# Fitting a minibinder to a helical face of CutA

A protein surface that mixes leucines with charged side chains poses a chemical problem. Covering nonpolar atoms is generally favorable, but nearby polar groups lose water in the process and may need new hydrogen-bond partners. Here an 87-residue minibinder faces such a surface, a largely helical site on the divalent-cation tolerance protein CutA from Hyphomonadaceae.

Target sequence: MTELLLIRVNCPTQELAYRLAEATVDGRLAACANIEGPIRTIYRWEGKLARDEEYVLWLKATEELWPDLETLIIALHPADTPAILAFPIANAPEKFAKWVKGEVSVS

Starting binder sequence: MKIYSVKLTRLPSGLYMVEVDAEIEGTLVRFVVFGNLVIVAFKDENGRFVTVQRPVDGLKPDGDEERARRIAERAAEVALELIREFR

Here is the predicted structure of the unmutated complex.
Amino acid sequence: MTELLLIRVNCPTQELAYRLAEATVDGRLAACANIEGPIRTIYRWEGKLARDEEYVLWLKATEELWPDLETLIIALHPADTPAILAFPIANAPEKFAKWVKGEVSVS
Amino acid sequence: MKIYSVKLTRLPSGLYMVEVDAEIEGTLVRFVVFGNLVIVAFKDENGRFVTVQRPVDGLKPDGDEERARRIAERAAEVALELIREFR
């Protein structure tokens, strides 16, 4: 069963966010991409508080192609453990949902 | 240039991806071939992560391991060009 996902990827640079957006959309793994940033990121690293500036890539995609998206993004992301999160889309207008499913490739 | 590894992956969709780790002109480089794209990731001289890409006809991976190696070699030439253009 194919359901819609909203996928959020933290990117260390705007260039990475842009390249992933192009690769995933052109490769028909995502229907569209949005890029936000810069954002402030705060986290613990080696026991200390760290602060960075990052960019956020949002993808409209499907559950069926999540493994493809995860694999491609990890291959290109510089982090050992990139922050990639998928959120199920509970509701969307029928025409939008149909468009997303129609833009992504299956087989 | 020196290719350290070539990994051919069949994605659940049935599409293929070739992933290459290499050293090009002293720079450690990761590049991926997916669809008609060669996508290159590396660190520049200041340690910044850089990603560049170029479409290249005829490189779409198809599951043949020997072809994946030829794709990696051709993509490495493209990656070299992209790195030089970036600099």

All structures and binding outcomes here are computational estimates, and none has been measured. Each variant is built on the running best and compared with it. At first that is the starting design, which has no reliably predicted position on CutA.

## Variant 1: T51D

Replacing Thr51 on the binder's fifth strand with aspartate is predicted to be harmful. The mutation puts a negative charge in place of a neutral residue that suits strands well. Neither design docks convincingly, so contacts cannot explain the difference, and the starting design stays.

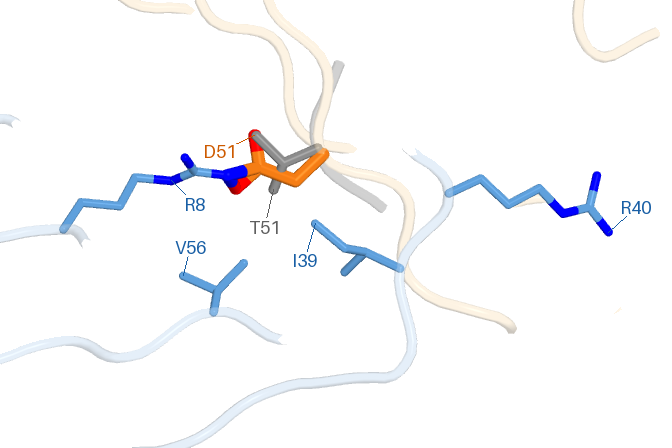
T51D near target Arg8, Ile39, Arg40 and Val56, with the old binder laid onto the new pose, the old side chain gray, the new one orange and target residues blue. Here and below, any dashes link polar atoms that lie close in one sampled model; a bond that most other predictions lack is treated as absent in the text.

## Variant 2: Q53K

With lysine in place of Gln53, on the same binder strand, predicted affinity decreases. A neutral amide becomes a positively charged amine, but the binder's placement remains too uncertain to blame any particular contact. Gln53 is kept.

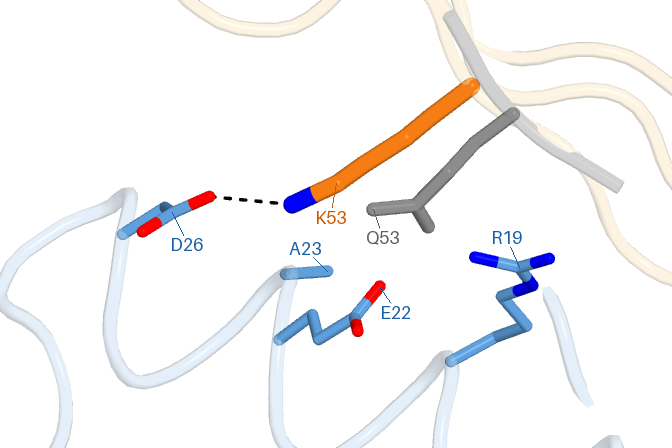
Q53K beside target Arg19, Glu22, Ala23 and Asp26.

## Variant 3: P12V

Changing Pro12 to valine in a binder loop makes the modelled interaction stronger. The complex now has a well-defined arrangement, in which Val12 rests against target Pro67 and forms a backbone hydrogen bond to target Asp68. Proline restricts the backbone and lacks an amide hydrogen, so removing it plausibly lets this loop engage the aspartate. P12V is carried forward.

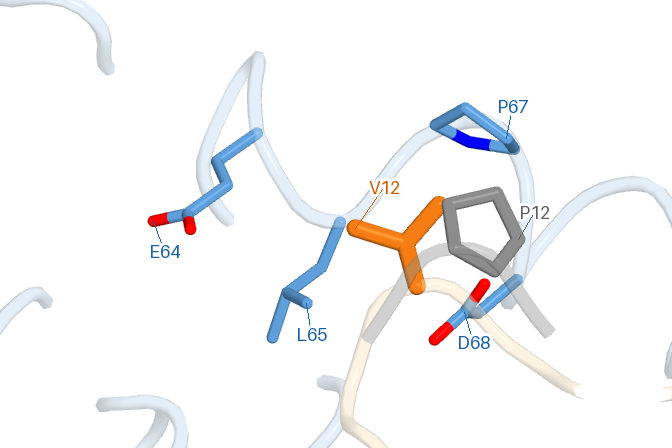
P12V with target Glu64, Leu65, Pro67 and Asp68.

## Variant 4: F49L

Swapping Phe49 for leucine on the binder's fifth strand leaves predicted affinity about the same. Both side chains lie against target Leu16 and Pro78, which suggests that a nonpolar group serves here with or without an aromatic ring. The running best retains Phe49.

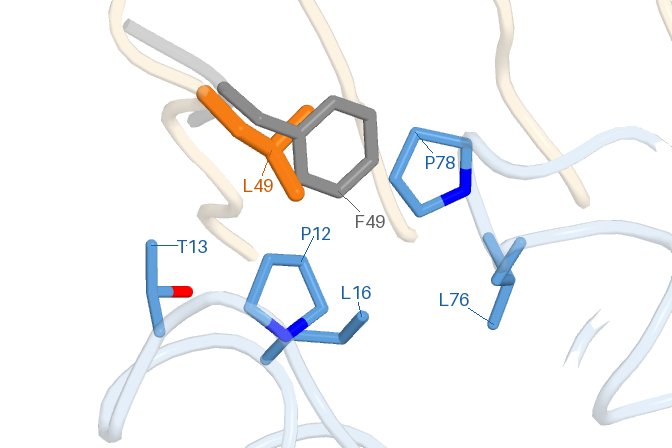
F49L among target Pro12, Thr13, Leu16, Leu76 and Pro78.

## Variant 5: L11V

When Leu11 on the first strand becomes valine, the binder is predicted to bind far more weakly. Leucine sits against target Asp68 and Thr71, whereas the variant cannot be placed reliably. Valine is also nonpolar but is a carbon shorter and branches nearer the backbone, so it probably lacks the necessary reach. Leu11 stays.

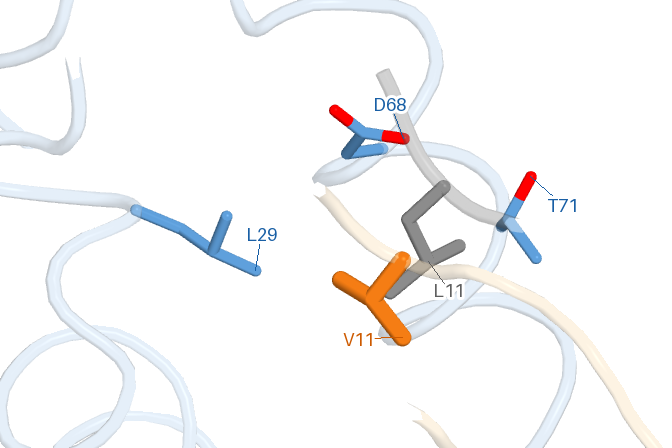
L11V facing target Leu29, Asp68 and Thr71.

## Variant 6: L15Q

Glutamine replaces Leu15 on the binder's second strand, and predicted affinity increases greatly. Leucine only grazes target Gly27, while glutamine makes a hydrogen bond to that residue's backbone. Glycine offers little nonpolar surface but leaves its main chain accessible, which likely makes an amide the better partner. L15Q joins P12V in the running best.

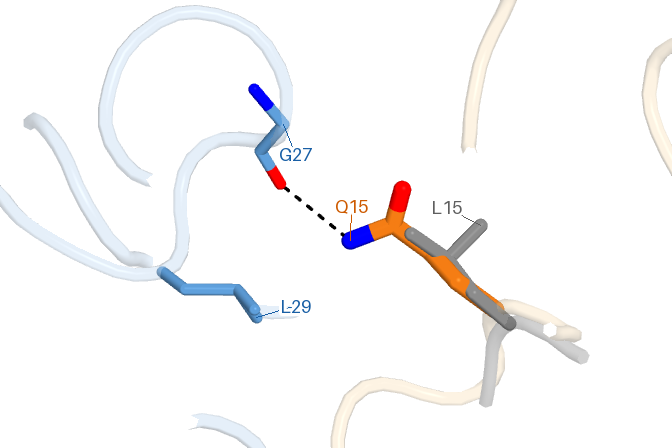
L15Q next to target Gly27 and Leu29.

## Variant 7: L11S

Serine in place of binder Leu11 comes out far behind in the prediction. The arrangement that holds leucine against target Asp68 and Thr71 gives way to an uncertain one. Polar serine and nonpolar valine both fare badly here, pointing to lost bulk as a shared cause. The mutation is dropped.

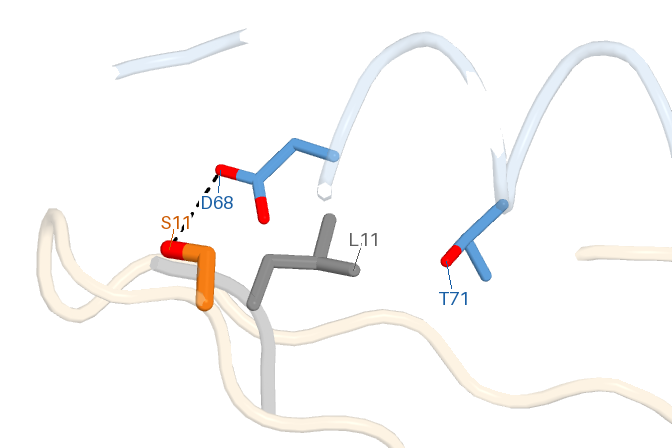
L11S opposite target Asp68 and Thr71.

## Variant 8: A41R

Mutating Ala41 to arginine on the binder's fourth strand is predicted to be harmless, with no clear gain. Alanine scarcely reaches target Leu76, whereas arginine hydrogen-bonds to the backbone of target His77 and leans on target Pro78. Meanwhile, binder Phe49 loses its contact with target Leu16, so gains and losses may cancel. Ala41 remains.

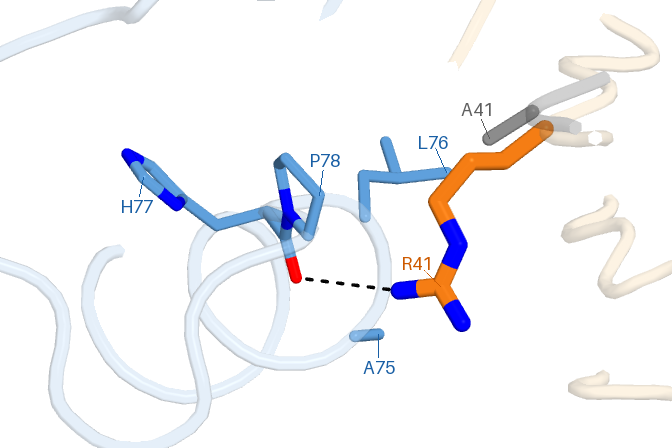
A41R alongside target Ala75, Leu76, His77 and Pro78.

## Variant 9: Q15E

The modelled interaction gets much weaker when binder Gln15 becomes glutamate. The hydrogen bond to the backbone of target Gly27 disappears, and glutamate finds no lasting partner. The two side chains are similar in shape, but only glutamine normally donates hydrogen bonds. A likely reading is that it serves a backbone carbonyl, which a carboxylate would repel. Gln15 is retained.

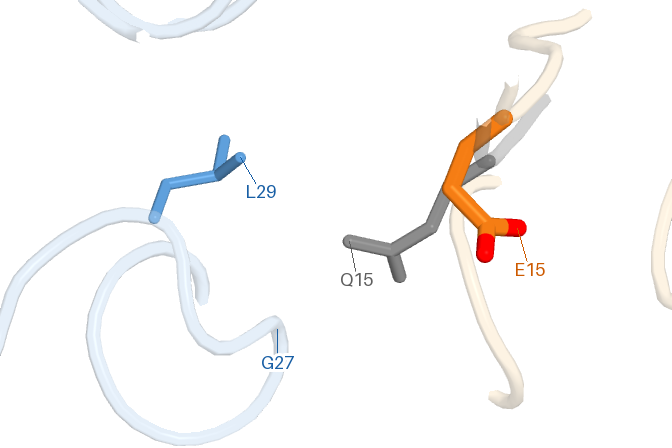
Q15E near target Gly27 and Leu29.

## Variant 10: T51F

Putting phenylalanine in place of binder Thr51 comes out level in the prediction. Threonine touches target Leu16 and Arg19. Phenylalanine spreads over target Glu15, Leu16 and Pro78, with a backbone hydrogen bond to Arg19. Elsewhere, binder Met17 gains contact with target Ala75, while binder Phe49 loses target Leu16. The ring may largely take over surface that its neighbor already covers, and Thr51 stays.

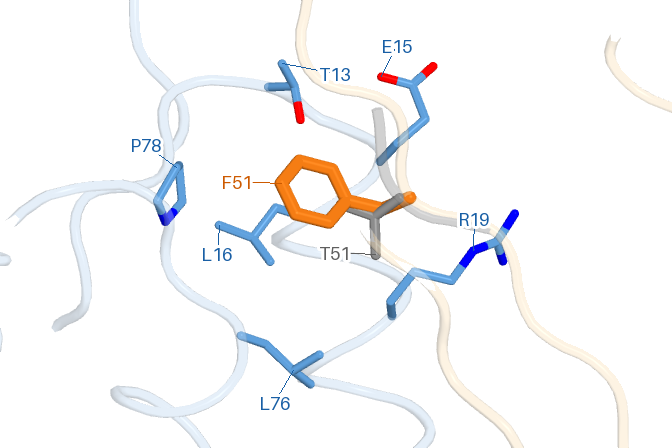
T51F with target Glu15, Leu16, Arg19 and Pro78 among the surrounding residues.

## Variant 11: T9N

Asparagine replaces Thr9 on the binder's first strand, and predicted affinity is essentially unchanged. A glancing contact with target Thr71 becomes a fuller one, but binder Val12 no longer nestles against target Asp68. This looks like a redistribution of packing with no net benefit, and the mutation is not kept.

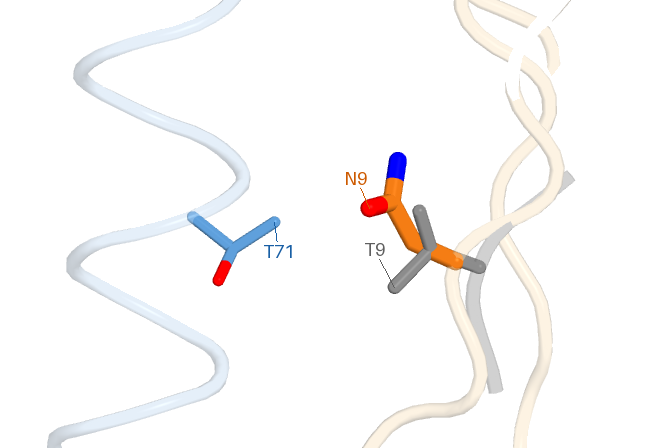
T9N beside target Thr71.

## Variant 12: S13W

Exchanging the binder's loop residue Ser13 for tryptophan is predicted to be very harmful. Serine hydrogen-bonds to target Asp68 through both its backbone and its hydroxyl, and the variant has no dependable docking. Tryptophan removes the hydroxyl and probably crowds a loop that needs to approach the aspartate closely. Ser13 stays.

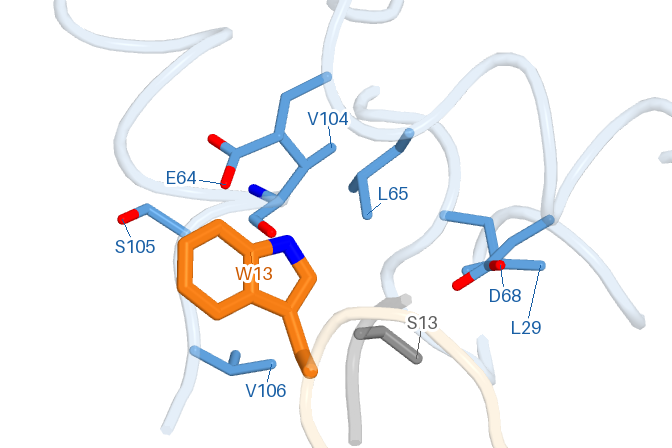
S13W amid target Leu29, Glu64, Leu65, Asp68 and Val104 to Val106.

## Variant 13: L11F, R30E and F49Y

Three binder mutations come together, Leu11 to phenylalanine, Arg30 to glutamate and Phe49 to tyrosine, and predicted affinity decreases. Phe11 keeps leucine's contacts with target Asp68 and Thr71 and adds Leu29 and Leu72, while binder Met17 shifts from target Thr71 to Ala75.

On the binder's third strand, Arg30 hydrogen-bonds to the backbone of target Ala75, which Glu30 merely brushes. Binder Tyr49 keeps target Pro78 and bonds to the backbone of target Leu76, but gives up Leu16. Either loss could matter, and this variant alone cannot separate the effects. The running best is unchanged.

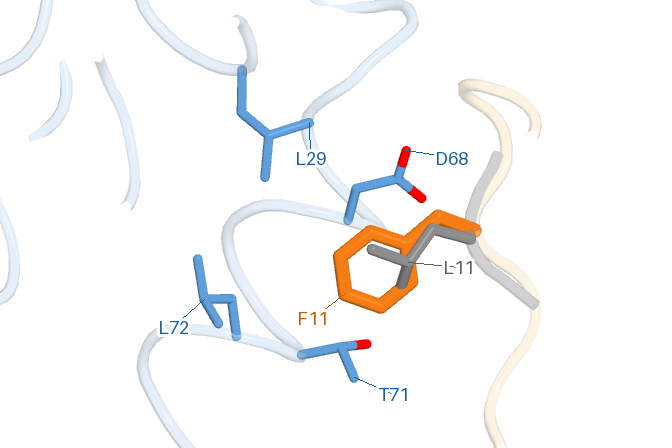
L11F, one of this variant's mutations, with target Leu29, Asp68, Thr71 and Leu72.

## Variant 14: R30V, F34Y and F49H

With Arg30 changed to valine, Phe34 to tyrosine and Phe49 to histidine, the binder is predicted to bind much more weakly. Its position on CutA becomes uncertain. In the running best, Arg30 bonds to target Ala75, Phe34 on the third strand covers target Gly27, Leu29 and Leu72, and Phe49 covers target Leu16 and Pro78. Removing a hydrogen bond while making both rings more polar could explain the decline, though no single mutation can be blamed. None is kept.

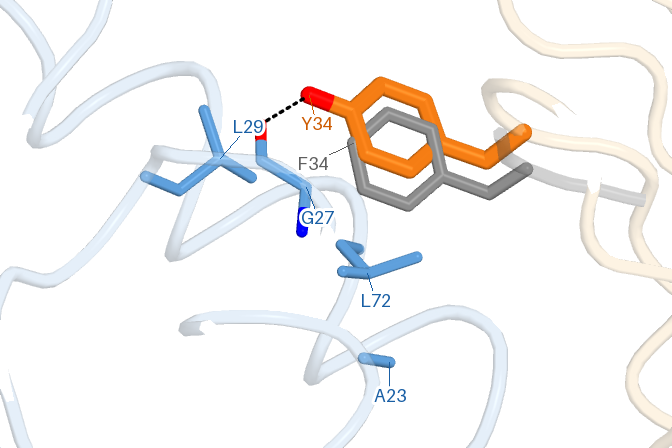
F34Y near target Ala23, Gly27, Leu29 and Leu72.

## Variant 15: L11N, R30F and F34G

Converting binder Leu11 to asparagine, Arg30 to phenylalanine and Phe34 to glycine makes the modelled interaction far weaker. No trustworthy arrangement emerges. The mutations remove the leucine beside target Thr71, the hydrogen-bond donor for target Ala75 and the ring over target Leu29 and Leu72. Glycine may also loosen the binder's sheet. Their individual shares are unknown, and the set is discarded.

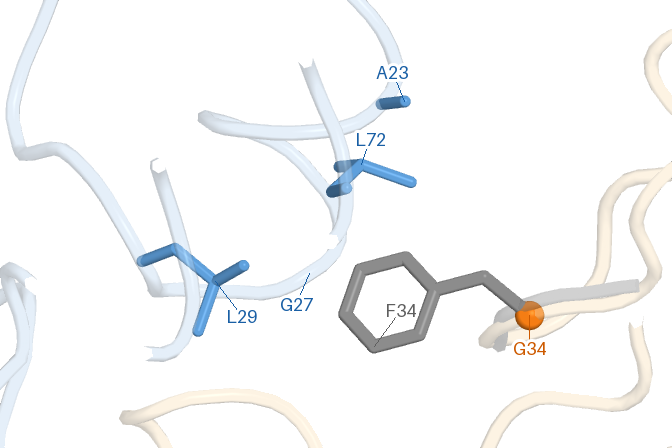
F34G with target Ala23, Gly27, Leu29 and Leu72, the variant laid onto the earlier design's pose.

## Variant 16: L11F

On its own, phenylalanine in place of binder Leu11 is predicted to be helpful. The ring preserves contact with target Asp68 and Thr71 and extends to target Leu29 and Leu72. Binder Met17 again trades target Thr71 for Ala75. Greater nonpolar reach would explain the ranking at position 11: phenylalanine, then leucine, with valine and serine far behind.

L11F enters the running best. Because variant 13 has the same parent, its decline can now be traced to R30E, F49Y or their combination.

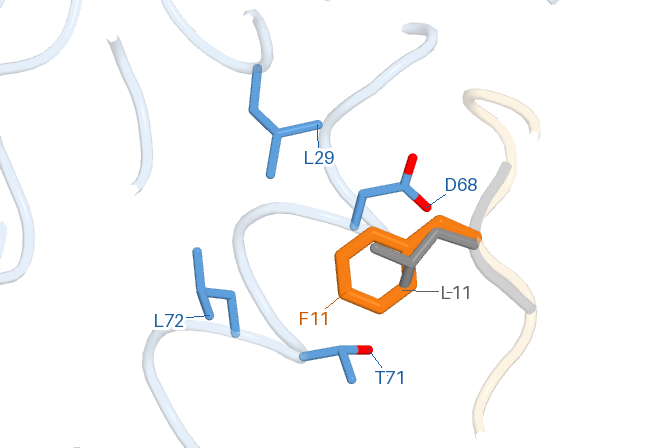
L11F against target Leu29, Asp68, Thr71 and Leu72.

## Variant 17: F31I, V52L and P55W

A binder with Phe31 changed to isoleucine, Val52 to leucine and Pro55 to tryptophan comes out ahead in the prediction. Position 31, on the third strand, makes no consistent target contact in either form. Position 52, on the fifth, only skims target Arg19 before and after.

Further along that strand, Trp55 settles against target Asp26, whereas proline has no stable partner. Binder Val32 also gains contact with target Ala75. Tryptophan's added surface is a tempting explanation, but the other mutations could adjust the sheet, so the credit belongs to the group. All three are carried forward.

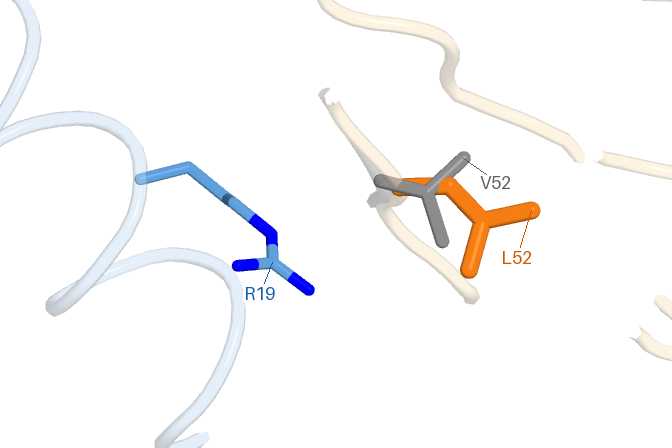
V52L close to target Arg19.

## The design with L11F, P12V, L15Q, F31I, V52L and P55W

Variant 17 is the best design overall. It is predicted to bind far more tightly than the start, through a confidently modelled interface that lays the binder's strands across the target's helices.

Final binder sequence: MKIYSVKLTRFVSGQYMVEVDAEIEGTLVRIVVFGNLVIVAFKDENGRFVTLQRWVDGLKPDGDEERARRIAERAAEVALELIREFR

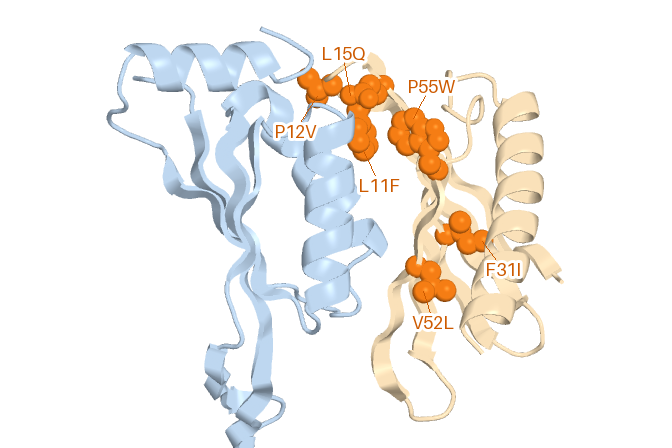
The whole final complex, with the target pale blue, the binder pale orange and the side chains that differ from the start as orange spheres.

## What this target wants from a binder

The predictions favor large nonpolar side chains over target Leu29 and Leu72, supplied by binder Phe11 and Phe34. The evidence is firmest at position 11, since Phe34 changes only alongside other residues. Binder Met17, Val32, Leu37 and Ile39 extend this cover across target Ala23, Ala75 and Leu76.

Around that core, they favor well-matched hydrogen bonding. Target Asp68 is served by a binder loop with valine rather than proline at 12 and a small hydroxyl-bearing serine at 13. The backbone of target Gly27 suits a neutral donor, glutamine, at binder position 15. Binder Arg30 similarly reaches the backbone of target Ala75, although its contribution is never isolated.

Toward the edges, binder position 49 accepts phenylalanine or leucine against target Leu16 and Pro78. Binder Gln53 hydrogen-bonds to target Glu22, and Trp55 covers target Asp26 as part of a favorable group of mutations. The new contacts seen at binder positions 9, 41 and 51 bring no predicted gain, and each comes with a loss elsewhere.

The predictions argue against short side chains at binder position 11, tryptophan's bulk at 13 and a carboxylate at 15. Aspartate at 51 and lysine at 53 are also disfavored, though that evidence comes from designs whose placement on CutA is uncertain.